# Reshaping a nanobody against mobile mystery protein B

A tyrosine on a loop of mobile mystery protein B, from Alphaproteobacteria, is the landmark of this binding site. The site also takes in a helical patch of histidine, valine and tryptophan, an arginine, and a loop near the start of the chain.

The target sequence: MTLELHEPTGATPLTPDELLGLKAKHITTRGELNELEGENIIEGLTWLDRRPKSFNILTDDAAPEVHKRLFGQVWDWAGVYRLTEKYIGVPVWHISTEMRTCMDDARYWRENGTYDPLEATARFHHKLVWVHPFANGNGRWARMMADTYLATIDPDI

The starting nanobody: QVQLVESGGGLVRTGGSLRLSCAASGSSFGLYVFKWYRQAPGLQREWIATIDQNGRVEYASSVEGRFTGSRENEETVYLYLNNLEPEDTAVYYCEVYDFETEENYWGQGTQVTVSS

Folding the sequences together gives this model.
Amino acid sequence: MTLELHEPTGATPLTPDELLGLKAKHITTRGELNELEGENIIEGLTWLDRRPKSFNILTDDAAPEVHKRLFGQVWDWAGVYRLTEKYIGVPVWHISTEMRTCMDDARYWRENGTYDPLEATARFHHKLVWVHPFANGNGRWARMMADTYLATIDPDI
Amino acid sequence: QVQLVESGGGLVRTGGSLRLSCAASGSSFGLYVFKWYRQAPGLQREWIATIDQNGRVEYASSVEGRFTGSRENEETVYLYLNNLEPEDTAVYYCEVYDFETEENYWGQGTQVTVSS
Repeated sequence: MTLELHEPTGATPLTPDELLGLKAKHITTRGELNELEGENIIEGLTWLDRRPKSFNILTDDAAPEVHKRLFGQVWDWAGVYRLTEKYIGVPVWHISTEMRTCMDDARYWRENGTYDPLEATARFHHKLVWVHPFANGNGRWARMMADTYLATIDPDI
Repeated sequence: QVQLVESGGGLVRTGGSLRLSCAASGSSFGLYVFKWYRQAPGLQREWIATIDQNGRVEYASSVEGRFTGSRENEETVYLYLNNLEPEDTAVYYCEVYDFETEENYWGQGTQVTVSS
């Protein structure tokens, strides 16, 4: 019986090898998968909310760590940059370099006040979506990265 | 709030050709992937092609070799329908997925009718 988790809603499809990374082997529906991911995402958000003040969202290691916290109970590949080309995203060989550039730019903007906080956050979010570094979950991950970044610029939000 | 406008449908004879177009408009950054579907009367909607960000096209086996997808720019794609047969008669739909907002948008469809 084939699991039909490919994008009936327009989401980027996983390859067969990426589908084999599903830890819950009994899952056969999109609804069951969505529930498991939702539970994991809530735990990841709780972890992110309680992060120590020394945690730096703008490090090379933070991006995969956040993805792993959001999806790592569900997917073996959570927190690992993709190895396959997708419908969008930079070429696989450029992911690490482009992610470093994103973090360096966001850090520069924060340190120098280059943009208003909401504009800086929108630019950071767009760049993360554009790089598209993981096999899936990029949208939810990018929003959480961006929300966390905004909090470091304007804590009243 | 992406609006889709499909056009190019019509009545053609068996063996004829048509070009369908789909244009998206909205306030997004243009991270779009387009898909073409069709639905003949009484049948389920059938996926026929996906056109990715770079203009690469995947085809359903039912149309491969006869239909050609292309991407003019970030917001506009075409579907060239060649060697049409009566079984290609359907309403053809364009779908766009916006990776920035994570929402799907559909056009109203354009009718293609192939007479024998």

Numbering runs sequentially along each chain, without an antibody scheme. The nanobody's binding loops divide the site: CDR2 gathers around that tyrosine, target Tyr87, while CDR1 and CDR3 both reach the helical patch.

All structures and binding effects here come from computer prediction, not laboratory measurement. Each variant carries swaps in the binder and is compared with the reference, the best design so far.

## Glu95Gly + Phe99Trp

In CDR3, Glu95 only grazes target Thr9, while Phe99 rests against target Ile88 and His132. What happens when one side chain disappears and the other grows?

Result: Computed binding drops sharply, and no reliable pose emerges. The larger ring may not fit, or glycine may loosen the loop, but the effects cannot be separated.

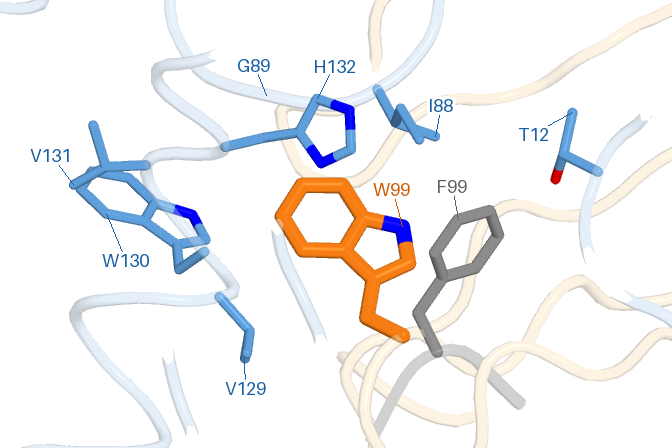
Phe99Trp, with the old side chain gray, the new one orange, and target residues including Ile88 and His132 blue. The close-ups each come from a single predicted structure, whose polar contacts are dashed; the text counts only contacts that most of the models share.

## Thr50Leu + Gln53Asn

In CDR2, Thr50 touches target Tyr87. Gln53 makes a backbone-to-backbone hydrogen bond with that tyrosine, touches target Ile88 and bonds to the backbone of target Gly89. How do a greasier side chain and a shorter amide fare?

Result: The pair is predicted to improve binding and becomes the reference. The Gly89 bond goes, the other contacts stay, and binder Tyr97 and Glu100 gain packing against target Thr9 and His125, respectively. Leucine may suit the tyrosine ring better, though neither swap is tested alone.

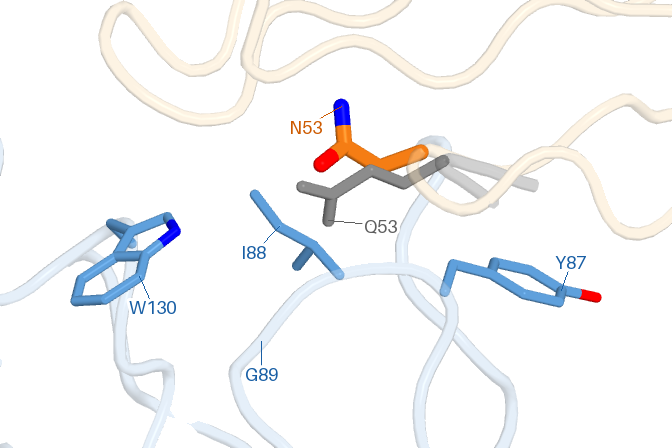
Gln53Asn beside target Tyr87, Ile88, Gly89 and Trp130.

## Asn53Phe

The new Asn53 bonds to the backbone of target Tyr87 and leans on target Ile88. Can an aromatic ring take its place?

Result: Predicted binding is far weaker, with no dependable placement of the nanobody. A bulky ring may be awkward where the two backbones meet.

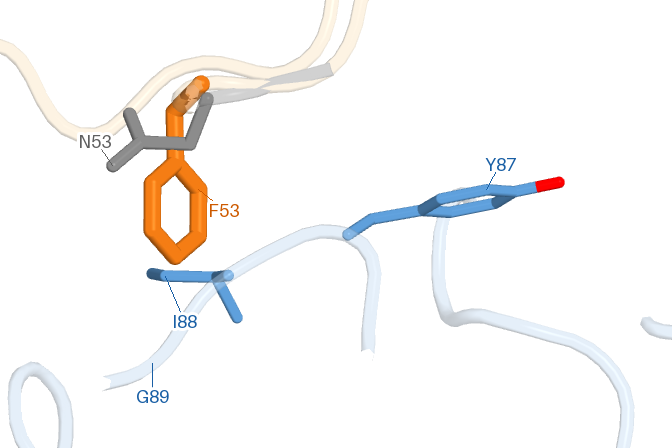
Asn53Phe laid onto the earlier design's pose, near target Tyr87, Ile88 and Gly89.

## Glu100Ser

Glu100 in CDR3 lies against target His125 and His126, hydrogen bonding to the latter. What does a small polar residue do here?

Result: Computed binding goes down. Serine only brushes the histidines and target Val129. Binder Phe99 loses target Ala11, although binder Asn54 gains a bond to the backbone of target Gly89. Serine is probably too short to cover the helix.

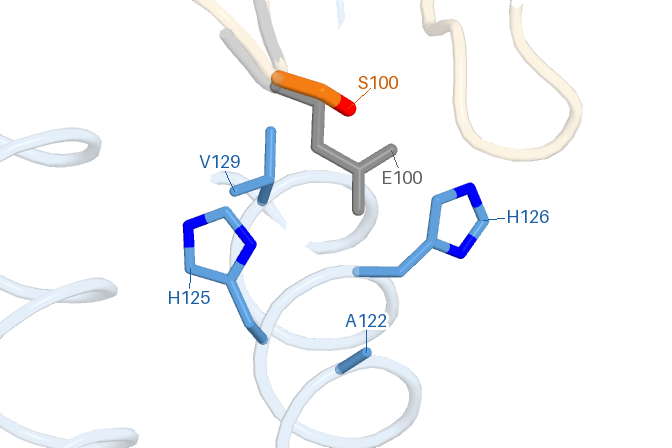
Glu100Ser facing target His125, His126 and Val129.

## Phe29Leu + Phe99Ile

Phe29 in CDR1 touches target His126, and Phe99 meets target Ala11, Ile88 and His132. Can aliphatic side chains stand in for both rings?

Result: The pair is predicted to be strongly deleterious, leaving the pose uncertain. Hydrophobicity alone seems insufficient at one or both positions.

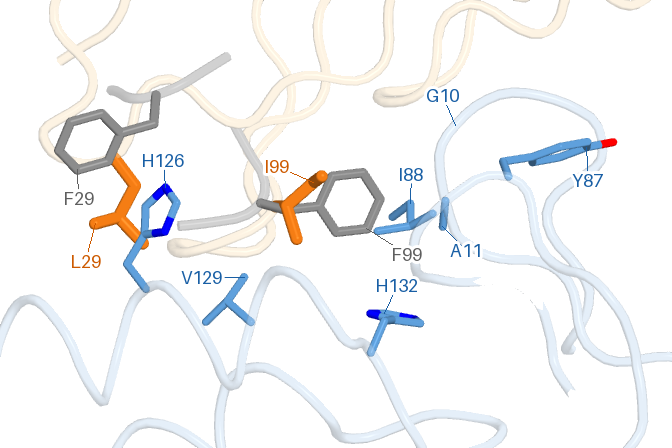
Phe29Leu + Phe99Ile among target residues including Ala11, Ile88, His126 and His132.

## Phe29Ile

Here only the ring against target His126 changes. How does isoleucine compare?

Result: Computed binding falls steeply, and no convincing complex forms. A flat ring may lie against histidine in a way that a branched chain cannot.

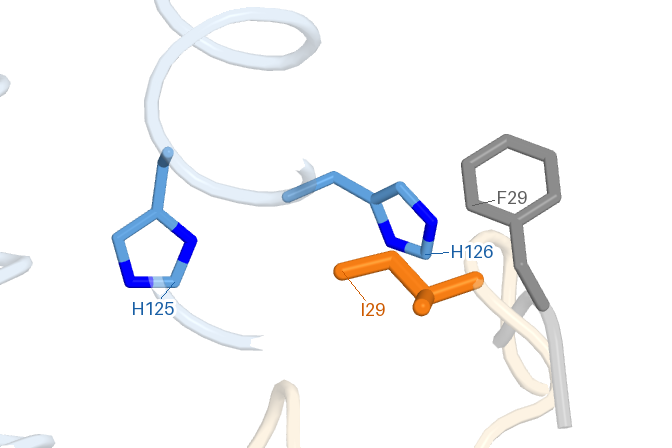
Phe29Ile laid onto the earlier design's pose, beside target His125 and His126.

## Lys35Asn

Lys35 in CDR1 sits at the fringe of target Thr9 and Gly10. What follows from making it shorter and neutral?

Result: Predicted binding is weaker. Asn35 packs against target Thr9, binder Phe29 reaches target His125, and binder Glu102 gains a salt bridge and hydrogen bond with target Arg140. Meanwhile, binder Tyr97 and Phe99 lose target Thr9 and Ala11, respectively, and binder Glu100 loses its bond to target His126. These CDR3 losses may outweigh the gains.

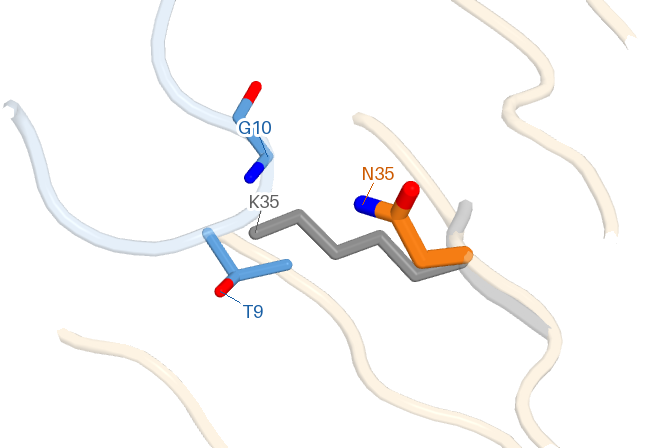
Lys35Asn next to target Thr9 and Gly10.

## Leu50Tyr

Leu50 presses against target Tyr87. What if one tyrosine meets another?

Result: The swap is predicted to impair binding severely, with no trustworthy pose. A space that accepts threonine or leucine may be too tight for tyrosine.

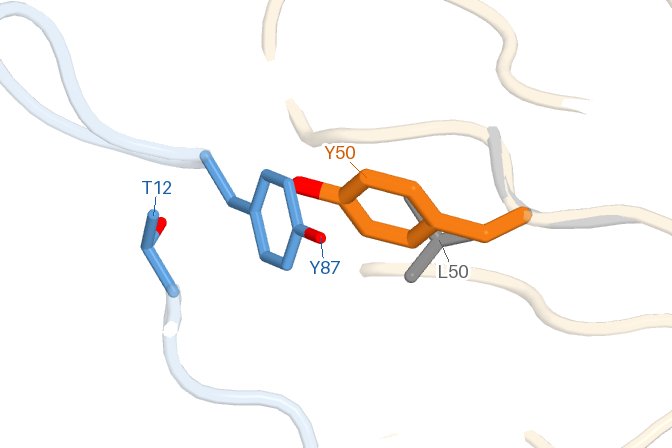
Leu50Tyr laid onto the earlier design's pose, with target Thr12 and Tyr87.

## Phe99Leu

Phe99 spans target Ala11, Ile88 and His132, which lie far apart in sequence. Can leucine do the same job?

Result: Predicted binding is much weaker, and the nanobody cannot be placed with confidence. This single swap suggests that phenylalanine's size and shape matter, consistent with the earlier tryptophan and isoleucine variants.

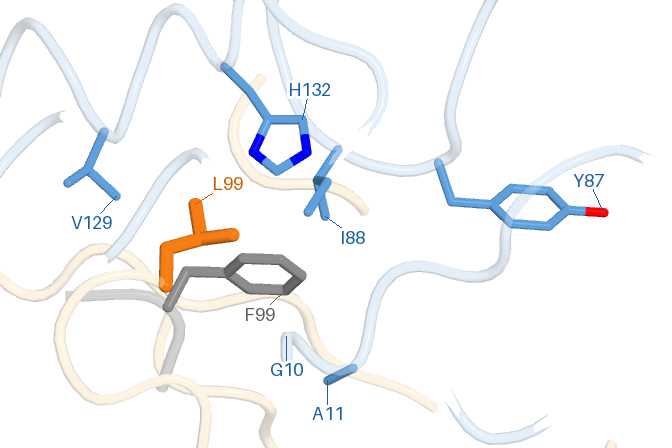
Phe99Leu amid target residues including Ala11, Ile88 and His132.

## Asp52Trp

Asp52 in CDR2 also sits against target Tyr87. What does a broad aromatic surface change?

Result: Computed binding goes down substantially. Trp52 still touches the tyrosine, but binder Glu58 loses both its packing and its hydrogen bond there. The large ring probably disrupts its neighbor's hold.

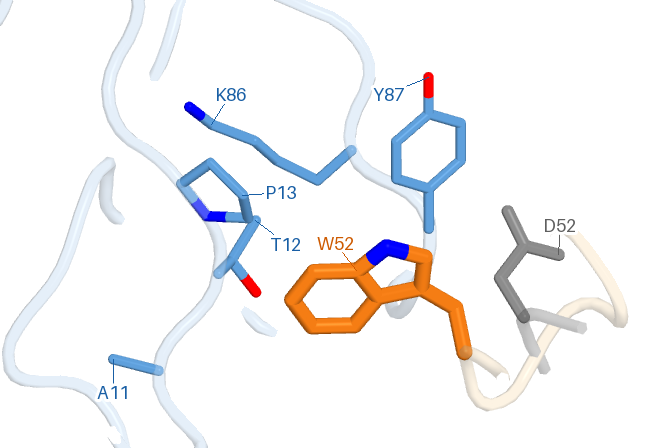
Asp52Trp near target residues including Pro13, Lys86 and Tyr87.

## Glu100Leu

Glu100 offers packing to target His125 and His126, plus a hydrogen bond to His126. What happens with a nonpolar side chain of similar size?

Result: The swap is predicted to be beneficial, and this variant becomes the reference. Leu100 covers both histidines and target Val129. Elsewhere, the binder's Phe29 backbone bonds to target His126, binder Lys35 meets target Thr9, and binder Asn54 bonds to the backbone of target Gly89. Taken with serine's result, this suggests that covering the patch matters more than polarity.

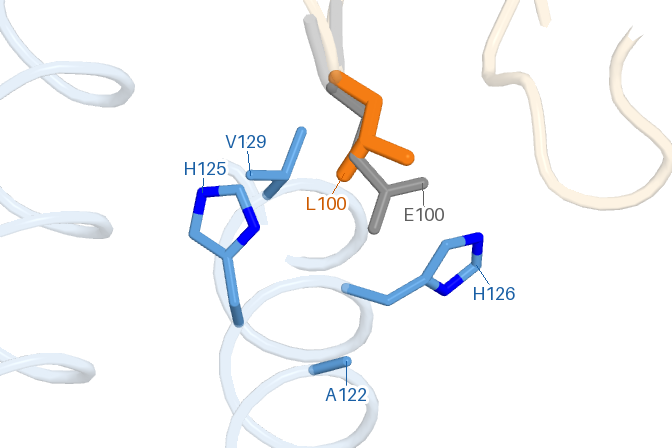
Glu100Leu facing target Ala122, His125, His126 and Val129.

## Glu102His

Glu102 in CDR3 forms a salt bridge with target Arg143. Can histidine partner the arginine?

Result: Computed binding plunges, leaving no reliable pose. Histidine is mostly neutral, so the loss of charge pairing is a likely cause.

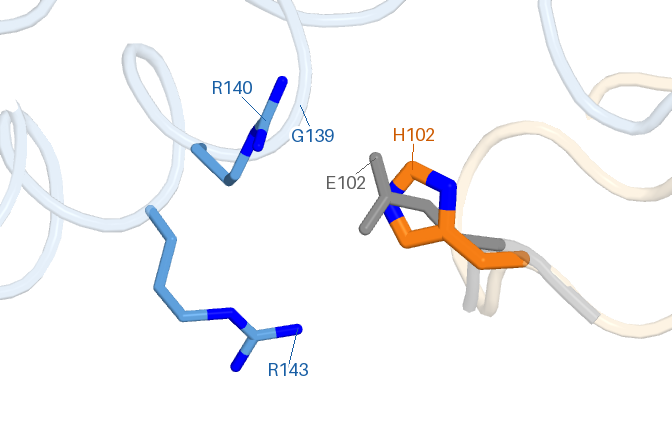
Glu102His beside target Gly139, Arg140 and Arg143.

## Phe99Leu + Glu102Leu

Phe99 still touches target Ala11, Ile88 and His132, and Glu102 pairs with target Arg143. With Leu100 in place, how do further leucines fare?

Result: Predicted binding is far weaker, and the arrangement is unresolved. Both the ring and the charge may be missed, but Phe99Leu was already harmful alone, so the share of Glu102Leu is unknown.

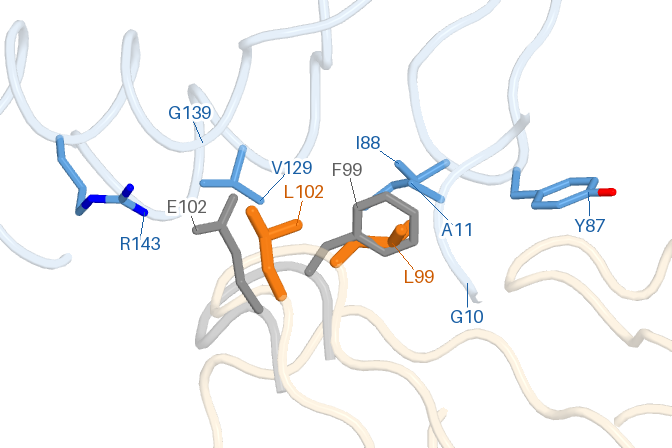
Phe99Leu + Glu102Leu laid onto the earlier design's pose, near target residues including Ala11, Ile88 and Arg143.

## Asn53Tyr + Leu100Glu

Asn53 holds target Tyr87 and Ile88, while Leu100 covers target His125, His126 and Val129. What comes of adding a ring and restoring the glutamate?

Result: The pair is predicted to impair binding greatly. Tyr53 keeps the asparagine's contacts, but Glu100 reaches only His125. The contacts that binder Phe29, Lys35 and Asn54 gained alongside Leu100 vanish, while binder Tyr97 and Glu102 pick up target Ala11 and Gly139, respectively. Losing leucine plausibly contributes, and the ring may too.

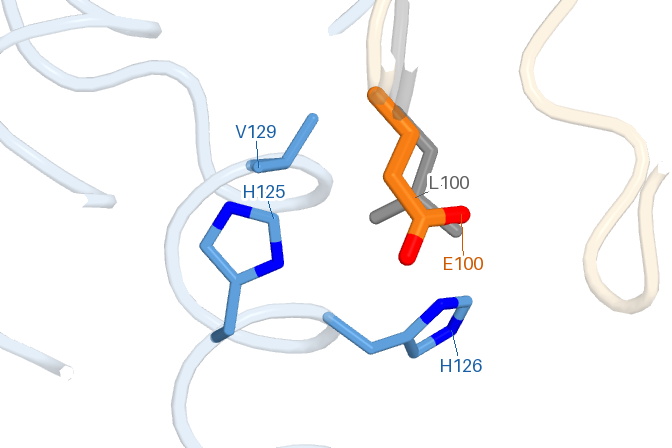
Leu100Glu against target His125, His126 and Val129.

## Asn54Tyr

Asn54 in CDR2 hydrogen bonds to the backbone of target Gly89. How does a larger side chain that can also hydrogen bond compare?

Result: Computed binding goes far down. Tyr54 keeps the bond and adds packing against target Tyr87 and Ile88, so the contacts do not explain the drop.

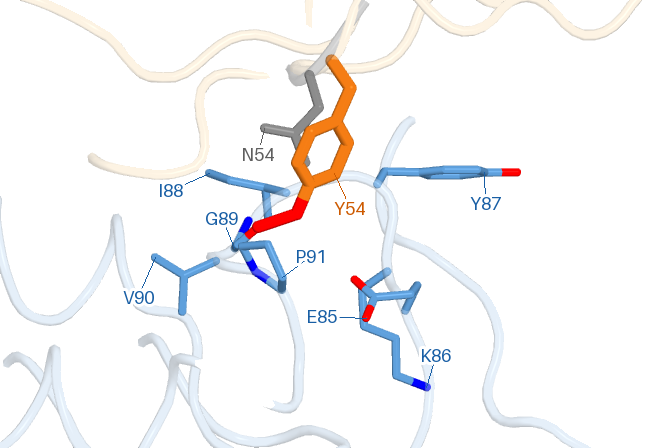
Asn54Tyr along the target loop from Glu85 to Pro91.

## Thr50Leu + Gln53Asn + Glu100Leu

The best design overall carries these three swaps. Its predicted binding is far stronger than the starting nanobody's, with moderate confidence in the modelled interface.

The final sequence: QVQLVESGGGLVRTGGSLRLSCAASGSSFGLYVFKWYRQAPGLQREWIALIDNNGRVEYASSVEGRFTGSRENEETVYLYLNNLEPEDTAVYYCEVYDFLTEENYWGQGTQVTVSS

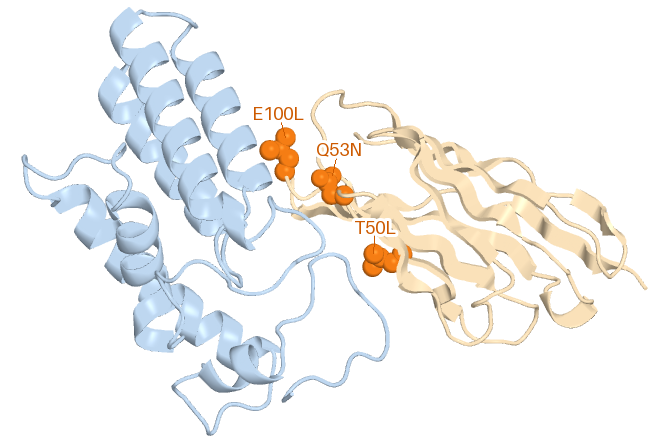
The whole final complex, with the target pale blue, the binder pale orange and the changed side chains as orange spheres.

## What this target wants

Around target Tyr87, the predictions favor modestly sized binder side chains: Leu50 and Asp52 for packing, Asn53 and Asn54 along the loop's backbone, and Glu58 for a hydrogen bond. Avoid aromatic rings at binder positions 50, 52, 53 and 54, since every variant adding one has much weaker predicted binding.

At the helical patch, they favor phenylalanine at binder positions 29 and 99, and a nonpolar side chain such as leucine at 100 to cover target His125, His126 and Val129. They also favor keeping binder Lys35 near target Thr9, and a negative charge at binder position 102 opposite target Arg143. Avoid replacing those phenylalanines, shrinking position 100 or giving up that salt bridge.